Engineer: The target is an SMI1/KNR4 family protein from an unclassified Micromonospora: MLSGELVERLEKAVGRYGAGIPSPPAETVAALATVGVLPTPDYVEFVARFGGCYVGMPVYGLRNSHLLEAVSCVDLTLRYRRDGWPGTGTGLVIAIDGTGDPIVLDADGVIRRPEHDSATSTVLAPSFHALLDRYVDDWAG

The starting binder is a 68-residue minibinder: SFREKKVKYAMEYYIKLVKIELKAAKISGGVSAKKIEKKYLKKAKKSSKLSKKELKKLKKRFKKIIKQ

The predicted pose of the binder on its target:
Amino acid sequence: MLSGELVERLEKAVGRYGAGIPSPPAETVAALATVGVLPTPDYVEFVARFGGCYVGMPVYGLRNSHLLEAVSCVDLTLRYRRDGWPGTGTGLVIAIDGTGDPIVLDADGVIRRPEHDSATSTVLAPSFHALLDRYVDDWAG
Amino acid sequence: SFREKKVKYAMEYYIKLVKIELKAAKISGGVSAKKIEKKYLKKAKKSSKLSKKELKKLKKRFKKIIKQ
């Protein structure tokens, strides 16, 4: 679940850059099931409130704002799996960072960046909520 | 190869951020396009494993976006 304080900060970013198209929780759960992912409640709530959008970092949902590509998180996940990226086989790719590696919401709820250059993954945040909390104010400056 | 795909995705990421920042600058009437270009070239140099040639290519793409 997203805290009220984080939601207020997200709404400011979304107000400035625009939302994606909100997706009902049942639609999100069904879409992610097609790639074998059971999402965490905080990610489901984010997509239900905002869709995929820029909130200090680009976060991909099912239907994203015009500032992001028209590529769903499902399509993005399949792209990285098709490319053979280590560590993408069981999680959901929700973003890309400046290294070009994917940012993965794993089944344990931890946010990781698997590196194709090595057999290792970097923990970026203990949860999706924590990832957003870390990055949501970067749009301010 | 993985390296070529990683380079492509990293460039796409920085191009997206420059476009986002340029949109925000137009709304606010504030930050210059040259400052945005410098910011994201600096971030790309520190955060990515892009070669000097690839960074020059990224800079060219930034300048093209800024002119439009």
């Amino acid at each position: 679940m997203l805290s009220g304080e984080l939601v207020e900060r997200l709404e400011k970013a979304v107000g400035r850059y625009g939302a994606g198209i909100p997706s009902p929780p049942a639609e999100t759960v069904a879409a992610l099931a097609t790639v074998g992912v059971l999402p965490t409640p905080d990610y489901v709530e984010f997509v239900a409130r905002f869709g995929g959008c820029y909130v200090g970092m680009p976060v991909y949902g099912l239907r994203n704002s015009h500032l992001l590509e028209a590529v769903s998180c499902v399509d993005l996940t399949l792209r990285y799996r098709r490319d053979g990226w280590p560590g993408t086989g069981t999680g959901l790719v929700i973003a890309i960072d400046g290294t070009g590696d994917p940012i993965v919401l794993d089944a344990d709820g931890v946010i990781r960046r698997p590196e194709h250059d090595s057999a290792t993954s970097t923990v970026l945040a203990p949860s999706f909520h924590a990832l957003l909390d870390r990055y949501v104010d970067d749009w301010a400056g | 190869s993985f390296r070529e795909k990683k380079v492509k995705y990293a460039m796409e990421y920085y191009i997206k951020l420059v476009k986002i920042e340029l949109k925000a600058a137009k709304i606010s009437g504030g930050v210059s396009a040259k400052k945005i270009e410098k910011k994201y070239l600096k971030k790309a140099k520190k955060s990515s494993k892009l070669s000097k040639k690839e960074l020059k290519k990224l800079k060219k793409r930034f300048k093209k976006i800024i002119k439009q």

Where do they meet?

Analyst: Along the binder's first helix. Its early turns face the target's Asp83, Trp85, Asp101 and His116, its middle crosses the target's Pro58 and Ile96 to Gly100, and its far end reaches the target's Tyr17, Tyr54 and Leu67. All structures and binding outcomes here are computed, and none is measured. Each variant is compared with the template, the best binder so far.

Engineer: Ala24→Gly would impair recognition of the target. True?

Analyst: Not true; predicted recognition improves. Ala24 rests against the target's Tyr17, whereas glycine only grazes that ring and the target's Arg16. Removing the methyl group may let the helix settle more comfortably. This variant becomes the template.

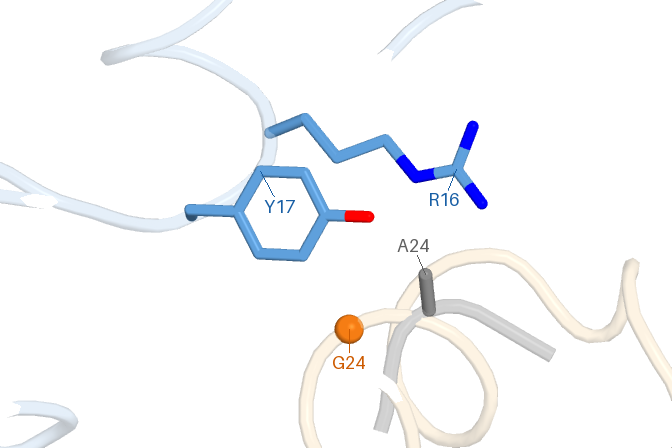
Ala24→Gly beside the target's Arg16 and Tyr17, with the old side chain gray, the new orange and target residues blue. The close-ups each come from a single predicted structure, whose polar contacts are dashed; the discussion ignores those that don't recur across predictions.

Engineer: What happens to binding with Glu12→Met + Ile20→Phe?

Analyst: It is predicted to stay level. Methionine gives up Glu12's salt bridge to the target's Arg79 and finds no steady partner. Phenylalanine keeps Ile20's contacts with the target's Tyr17, Tyr54 and Leu67 and adds Leu68. A loss and a gain may cancel; the template stays.

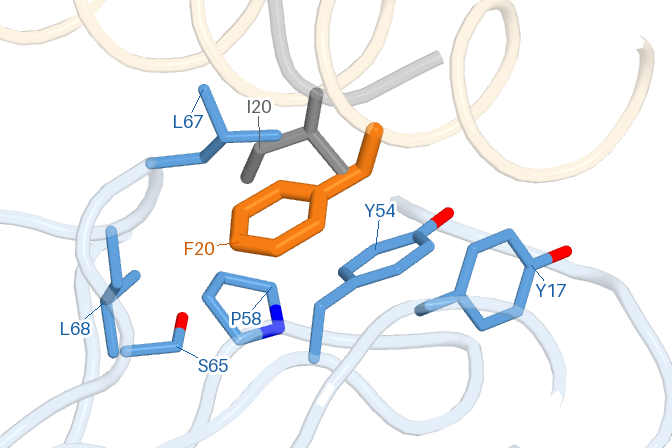
Ile20→Phe among the target's Tyr17, Tyr54, Leu67 and Leu68.

Engineer: Is Glu21→Trp + Lys23→Leu likely to make the binder stickier?

Analyst: No, the prediction is less sticky. Glu21 only brushes the target's Tyr17, and tryptophan finds no lasting contact. Leucine keeps Lys23's contact with the target's Leu67 and adds Tyr17. These contacts don't explain the decline, though two charged residues become greasy ones that may be partly exposed.

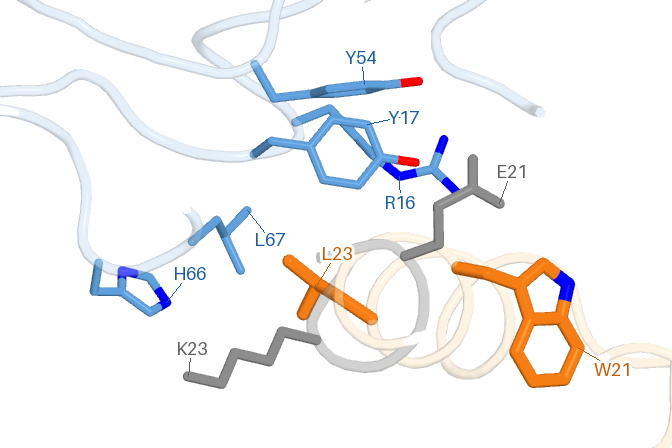
Glu21→Trp + Lys23→Leu near the target's Tyr17 and Leu67.

Engineer: Is the binder improved by Lys6→Phe?

Analyst: It appears not; predicted binding worsens. Lys6 lies along the target's Trp85 and Thr99 and forms a salt bridge with Asp101. Phenylalanine touches the target's Trp85 and His116 but cannot pair with the acid, which probably accounts for the cost.

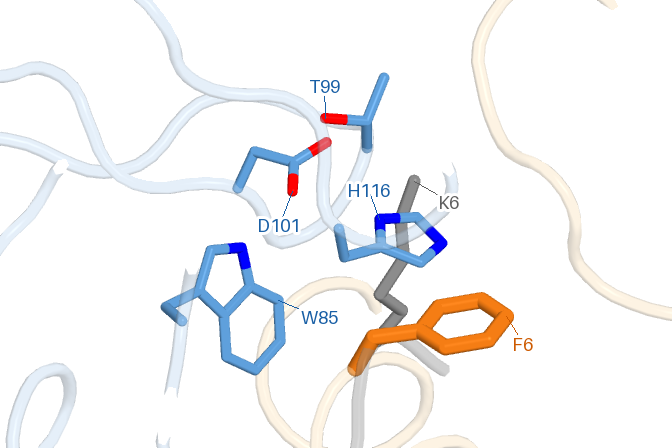
Lys6→Phe with the target's Trp85, Thr99, Asp101 and His116.

Engineer: Tyr13→Phe would impair recognition. True?

Analyst: True, as modelled. Both rings sit against the target's Ile96, Asp97 and Gly98, and phenylalanine also reaches Trp139. The missing hydroxyl may suit this partly polar patch, but no lost hydrogen bond shows up to explain the result.

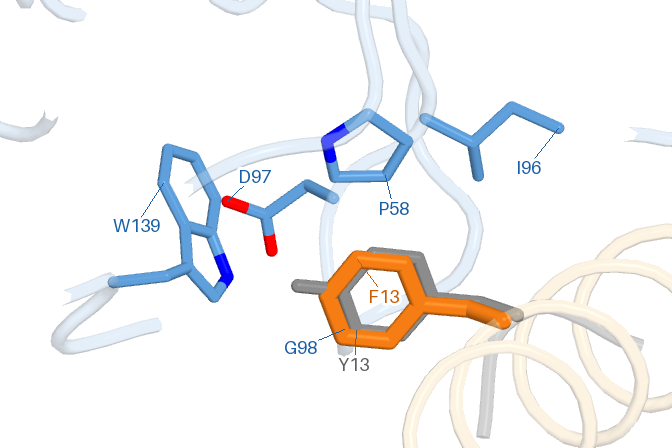
Tyr13→Phe against the target's Ile96, Asp97, Gly98 and Trp139.

Engineer: What happens when the binder carries Lys6→Arg + Ile20→Tyr?

Analyst: Predicted binding deteriorates. Arginine keeps the charge and hydrogen-bonds to the backbone of the target's Thr99, yet the salt bridge to Asp101 disappears. Tyrosine bonds to the backbone of the target's Tyr17 but loses Tyr54. The binder's Lys16 also loses its bridge to the target's Glu69. Either replacement could be responsible.

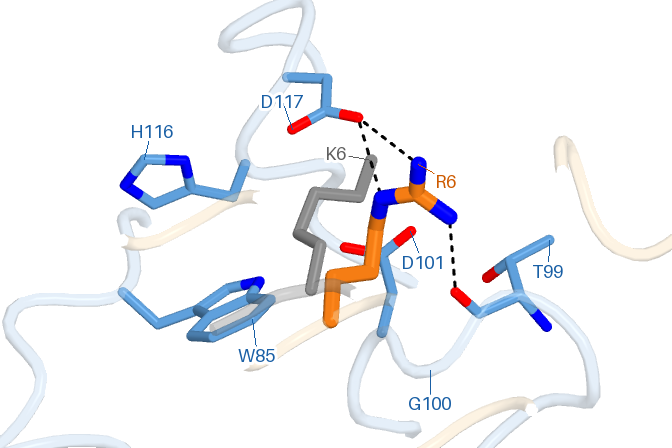
Lys6→Arg near the target's Trp85, Thr99 and Asp101.

Engineer: Is Ile20→Leu + Gly24→Ala likely to make it stickier?

Analyst: No, it is expected to be less sticky. Leucine meets the same target residues as isoleucine, and the restored alanine presses against the target's Arg16 and Tyr17. The decline fits the earlier preference for glycine, but leucine may contribute too.

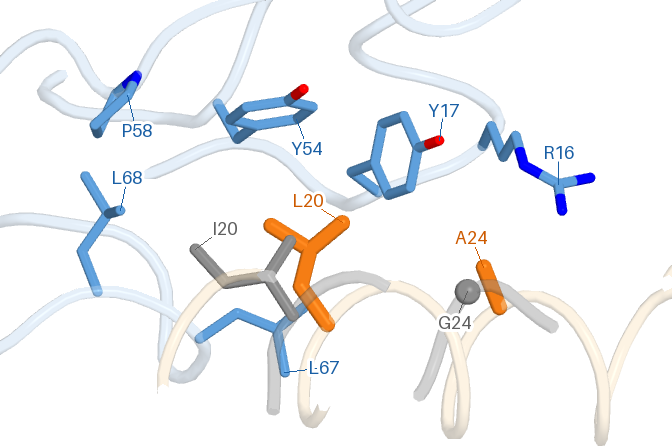
Ile20→Leu + Gly24→Ala by the target's Arg16, Tyr17, Tyr54 and Leu67.

Engineer: Is the binder improved by Ile20→Leu + Glu21→Asp?

Analyst: It appears not; predicted binding worsens sharply. The complex has no reliable modelled arrangement, so the new contacts cannot be read. Aspartate generally favors helices less than glutamate does, but this pair cannot assign blame.

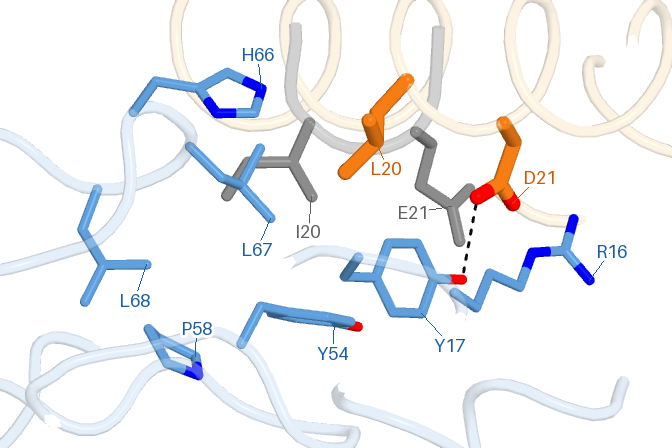
Ile20→Leu + Glu21→Asp with the target's Tyr17, Tyr54 and Leu67.

Engineer: Ile20→Leu alone would impair recognition. True?

Analyst: True, and the predicted loss is large. Leucine still touches the target's Tyr17, Tyr54 and Leu67, while the binder's Leu17 slips off the target's Pro58. Leucine branches farther from the backbone than isoleucine, so shape may matter, though the contacts hardly explain so steep a fall.

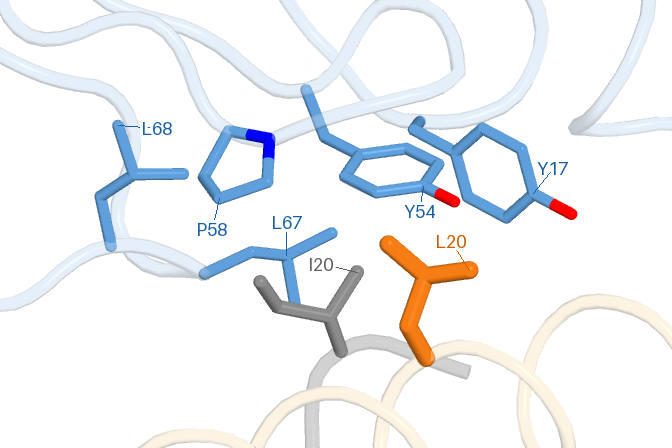
Ile20→Leu among the target's Tyr17, Tyr54, Pro58 and Leu67.

Engineer: What happens to binding with Lys5→Leu?

Analyst: It deteriorates in the prediction. Lys5 forms a salt bridge with the target's Asp83 and leans on Trp85. Leucine only touches that aspartate, offering the carboxylate a nonpolar surface where it probably needs a polar partner.

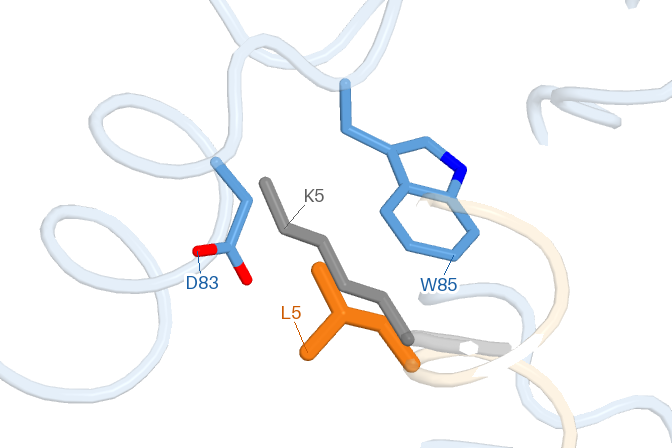
Lys5→Leu beside the target's Asp83 and Trp85.

Engineer: Is Ile20→Leu + Ser47→Lys likely to make the binder stickier?

Analyst: No, less sticky by prediction. Position 47, on the binder's second helix, merely skims the target's Thr99 with either side chain. Leucine keeps its neighbors, but the binder's Leu17 again leaves the target's Pro58, and the binder's Lys16 loses its salt bridge. Leucine is the likelier cause, given its result alone.

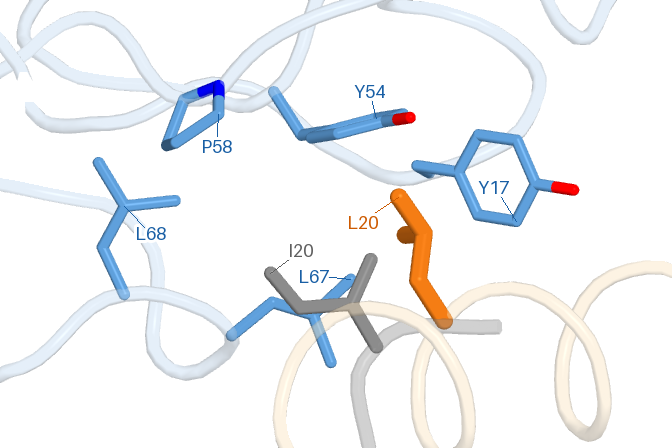
Ile20→Leu near the target's Tyr17, Tyr54, Pro58 and Leu67.

Engineer: Is the binder improved by Glu21→Trp + Ile27→Glu?

Analyst: It appears not; predicted binding hardly changes. This time tryptophan lies against Ala140 and Gly141 at the target's C-terminus, while position 27 stays at the fringe of the target's Arg16. The added contact brings no net gain, so the template stays.

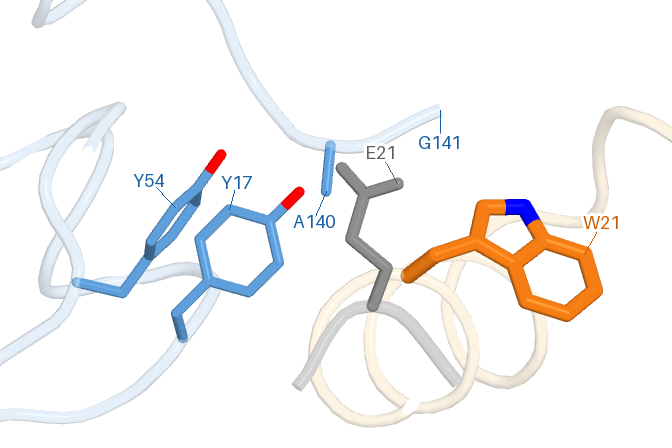
Glu21→Trp by the target's Tyr17, Ala140 and Gly141.

Engineer: Lys5→Ser + Glu21→Gln would impair recognition. True?

Analyst: Not true; computed recognition stays steady. Serine replaces the salt bridge to the target's Asp83 with a hydrogen bond, and glutamine remains peripheral, near the target's Tyr17 and Tyr54. Set beside Lys5→Leu, this suggests that a polar partner for the aspartate matters more than charge. Neither replacement is kept.

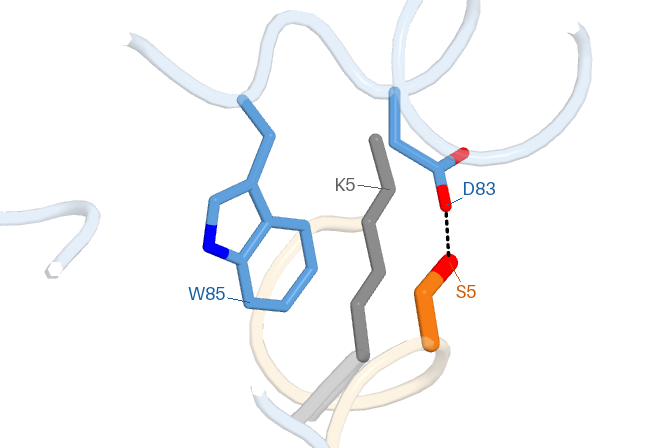
Lys5→Ser beside the target's Asp83 and Trp85.

Engineer: What happens with Lys23→Gln + Ser28→Asp?

Analyst: Predicted binding stays level. Glutamine preserves the contact with the target's Leu67, and aspartate turns Ser28's hydrogen bond with the target's Arg16 into a salt bridge. At the rim, water may compete for such charges and cancel the benefit. The template stays.

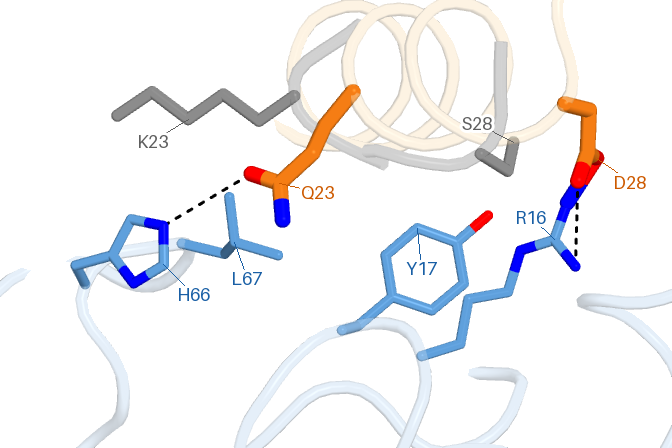
Lys23→Gln + Ser28→Asp near the target's Arg16 and Leu67.

Engineer: Is Phe2→Ala + Tyr9→Phe likely to make the binder stickier?

Analyst: No, the model makes it far less sticky. Alanine keeps the target's His116 but is too short to reach Trp85. Position 9 loses its hydrogen bond to the target's Asp83 and its contacts with Arg79 and Trp85. Uncovering that tryptophan and removing the hydroxyl could both hurt; their shares are unknown.

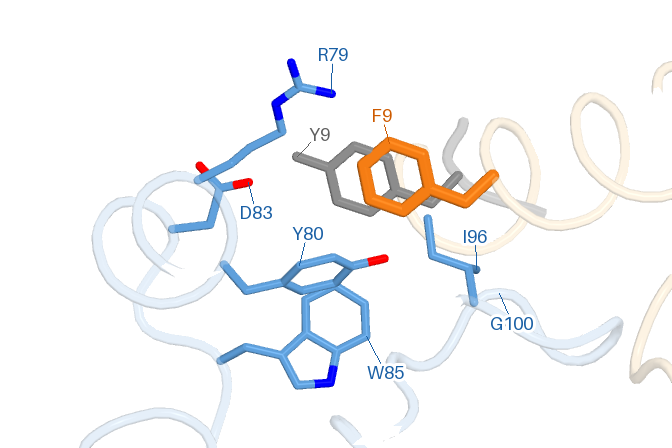
Tyr9→Phe among the target's Arg79, Tyr80, Asp83 and Trp85.

Engineer: Is the binder improved by Ile20→Val + Glu21→Ala?

Analyst: It appears so, in the prediction. Valine keeps the target's Tyr17 and Tyr54 and trades Leu67 for Ala140, while alanine sits lightly by the target's Ala140 and Gly141. The binder's Tyr9 also gains the target's Ile96. Valine retains isoleucine's branching with less bulk, and alanine favors helices and removes a charge near the target's C-terminus. Either could help, and both enter the template.

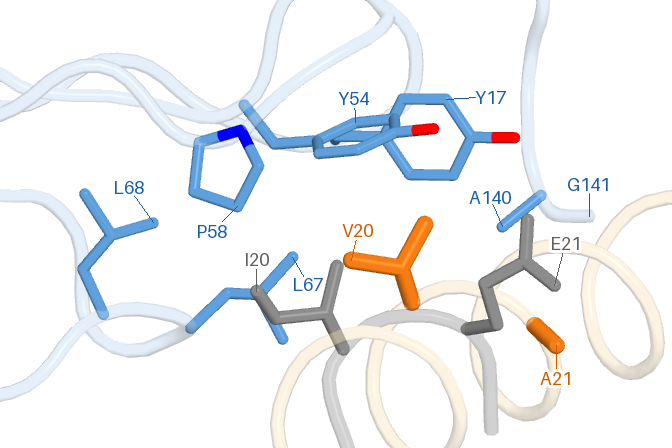
Ile20→Val + Glu21→Ala by the target's Tyr17, Tyr54, Ala140 and Gly141.

Engineer: Phe2→Met + Lys19→Arg would impair recognition. True?

Analyst: Not true; it is expected to hold steady. Methionine covers the target's Trp85 and His116 as phenylalanine does, so a ring seems unnecessary there. Arginine, like lysine, only grazes the target's Leu67. The template is unchanged.

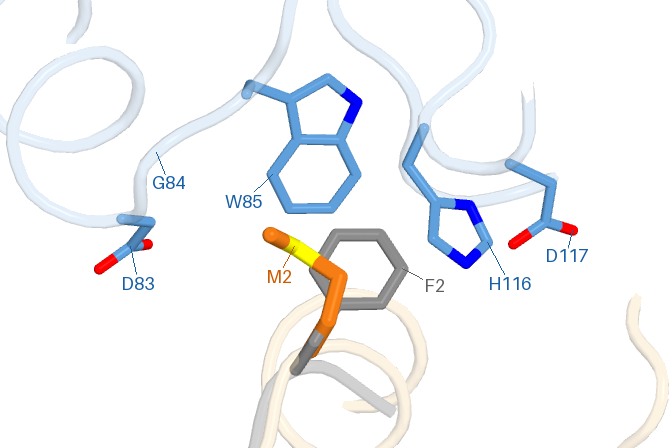
Phe2→Met against the target's Trp85 and His116.

Engineer: What happens to binding with Lys6→Ile?

Analyst: Modelled binding deteriorates. In this template, Lys6 pairs with the target's Asp101 and Asp117. Isoleucine touches the target's Trp85 and His116 but forms no salt bridge. The binder's Lys49 picks up the target's Asp117, as it does with Lys6→Phe, apparently without compensating.

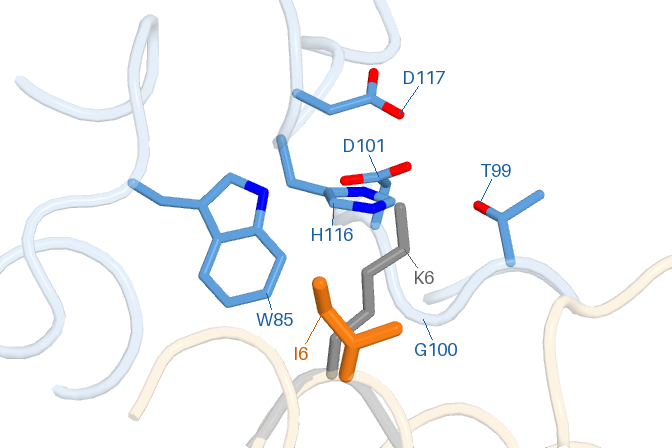
Lys6→Ile with the target's Trp85, Asp101, His116 and Asp117.

Engineer: Is Phe2→Met + Lys16→Thr likely to make the binder stickier?

Analyst: Yes, it is predicted to be stickier. Methionine adds the target's Gly84 to Trp85 and His116. Threonine stays against the target's Pro58 and Leu68 but gives up lysine's hydrogen bond to Tyr60 and salt bridge to Glu69. The binder's Glu12 and Lys19 now lie against the target's Glu69 and Leu67, respectively, so a shorter side chain may allow closer seating. Methionine's earlier level result points toward threonine, but no variant isolates it. Both are kept.

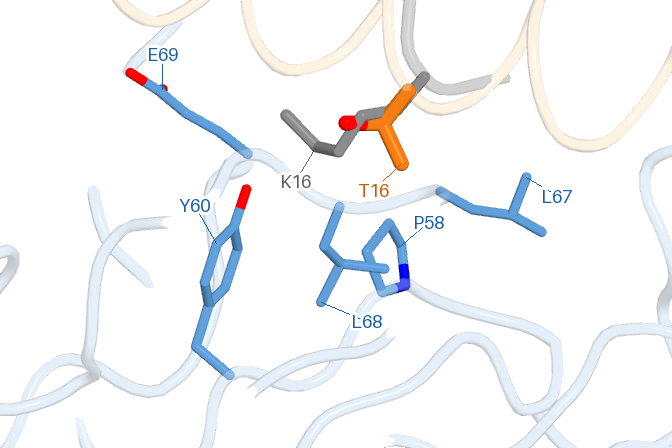
Lys16→Thr among the target's Pro58, Tyr60, Leu68 and Glu69.

Engineer: Which design is best overall?

Analyst: The one carrying Phe2→Met + Lys16→Thr + Ile20→Val + Glu21→Ala + Ala24→Gly. It is predicted to bind far better than the start, with a confidently modelled interface.

Its sequence is: SMREKKVKYAMEYYITLVKVALKGAKISGGVSAKKIEKKYLKKAKKSSKLSKKELKKLKKRFKKIIKQ

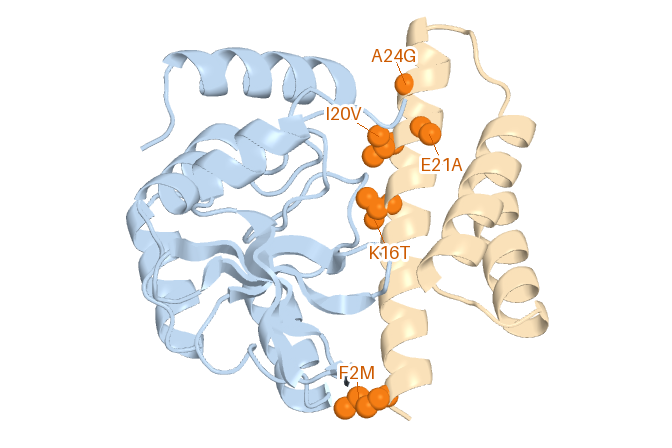
The final complex, with the target pale blue, the binder pale orange and side chains differing from the start as orange spheres.

Engineer: What does this target want from a binder?

Analyst: The predictions favor a helix that supplies polar partners to the target's acids while covering its Trp85. That means a sizable nonpolar side chain at binder position 2, a polar one at 5 facing the target's Asp83, and lysine at 6 for its Asp101. Tyrosine is favored at 9, where it bonds to the target's Asp83, and at 13, over its Ile96 to Gly98.

Farther along, they favor compact residues: threonine at 16 against the target's Pro58 and Leu68, valine at 20 against its Tyr17, Tyr54 and Leu67, alanine at 21, and glycine at 24, whose backbone bonds to the target's Arg16. Of these, only glycine is supported by a single replacement.

They disfavor nonpolar replacements at 5 or 6, phenylalanine at 13, leucine at 20, and alanine at 2 combined with phenylalanine at 9. Extra bulk or salt bridges at the rim bring no predicted gain in the combinations tried.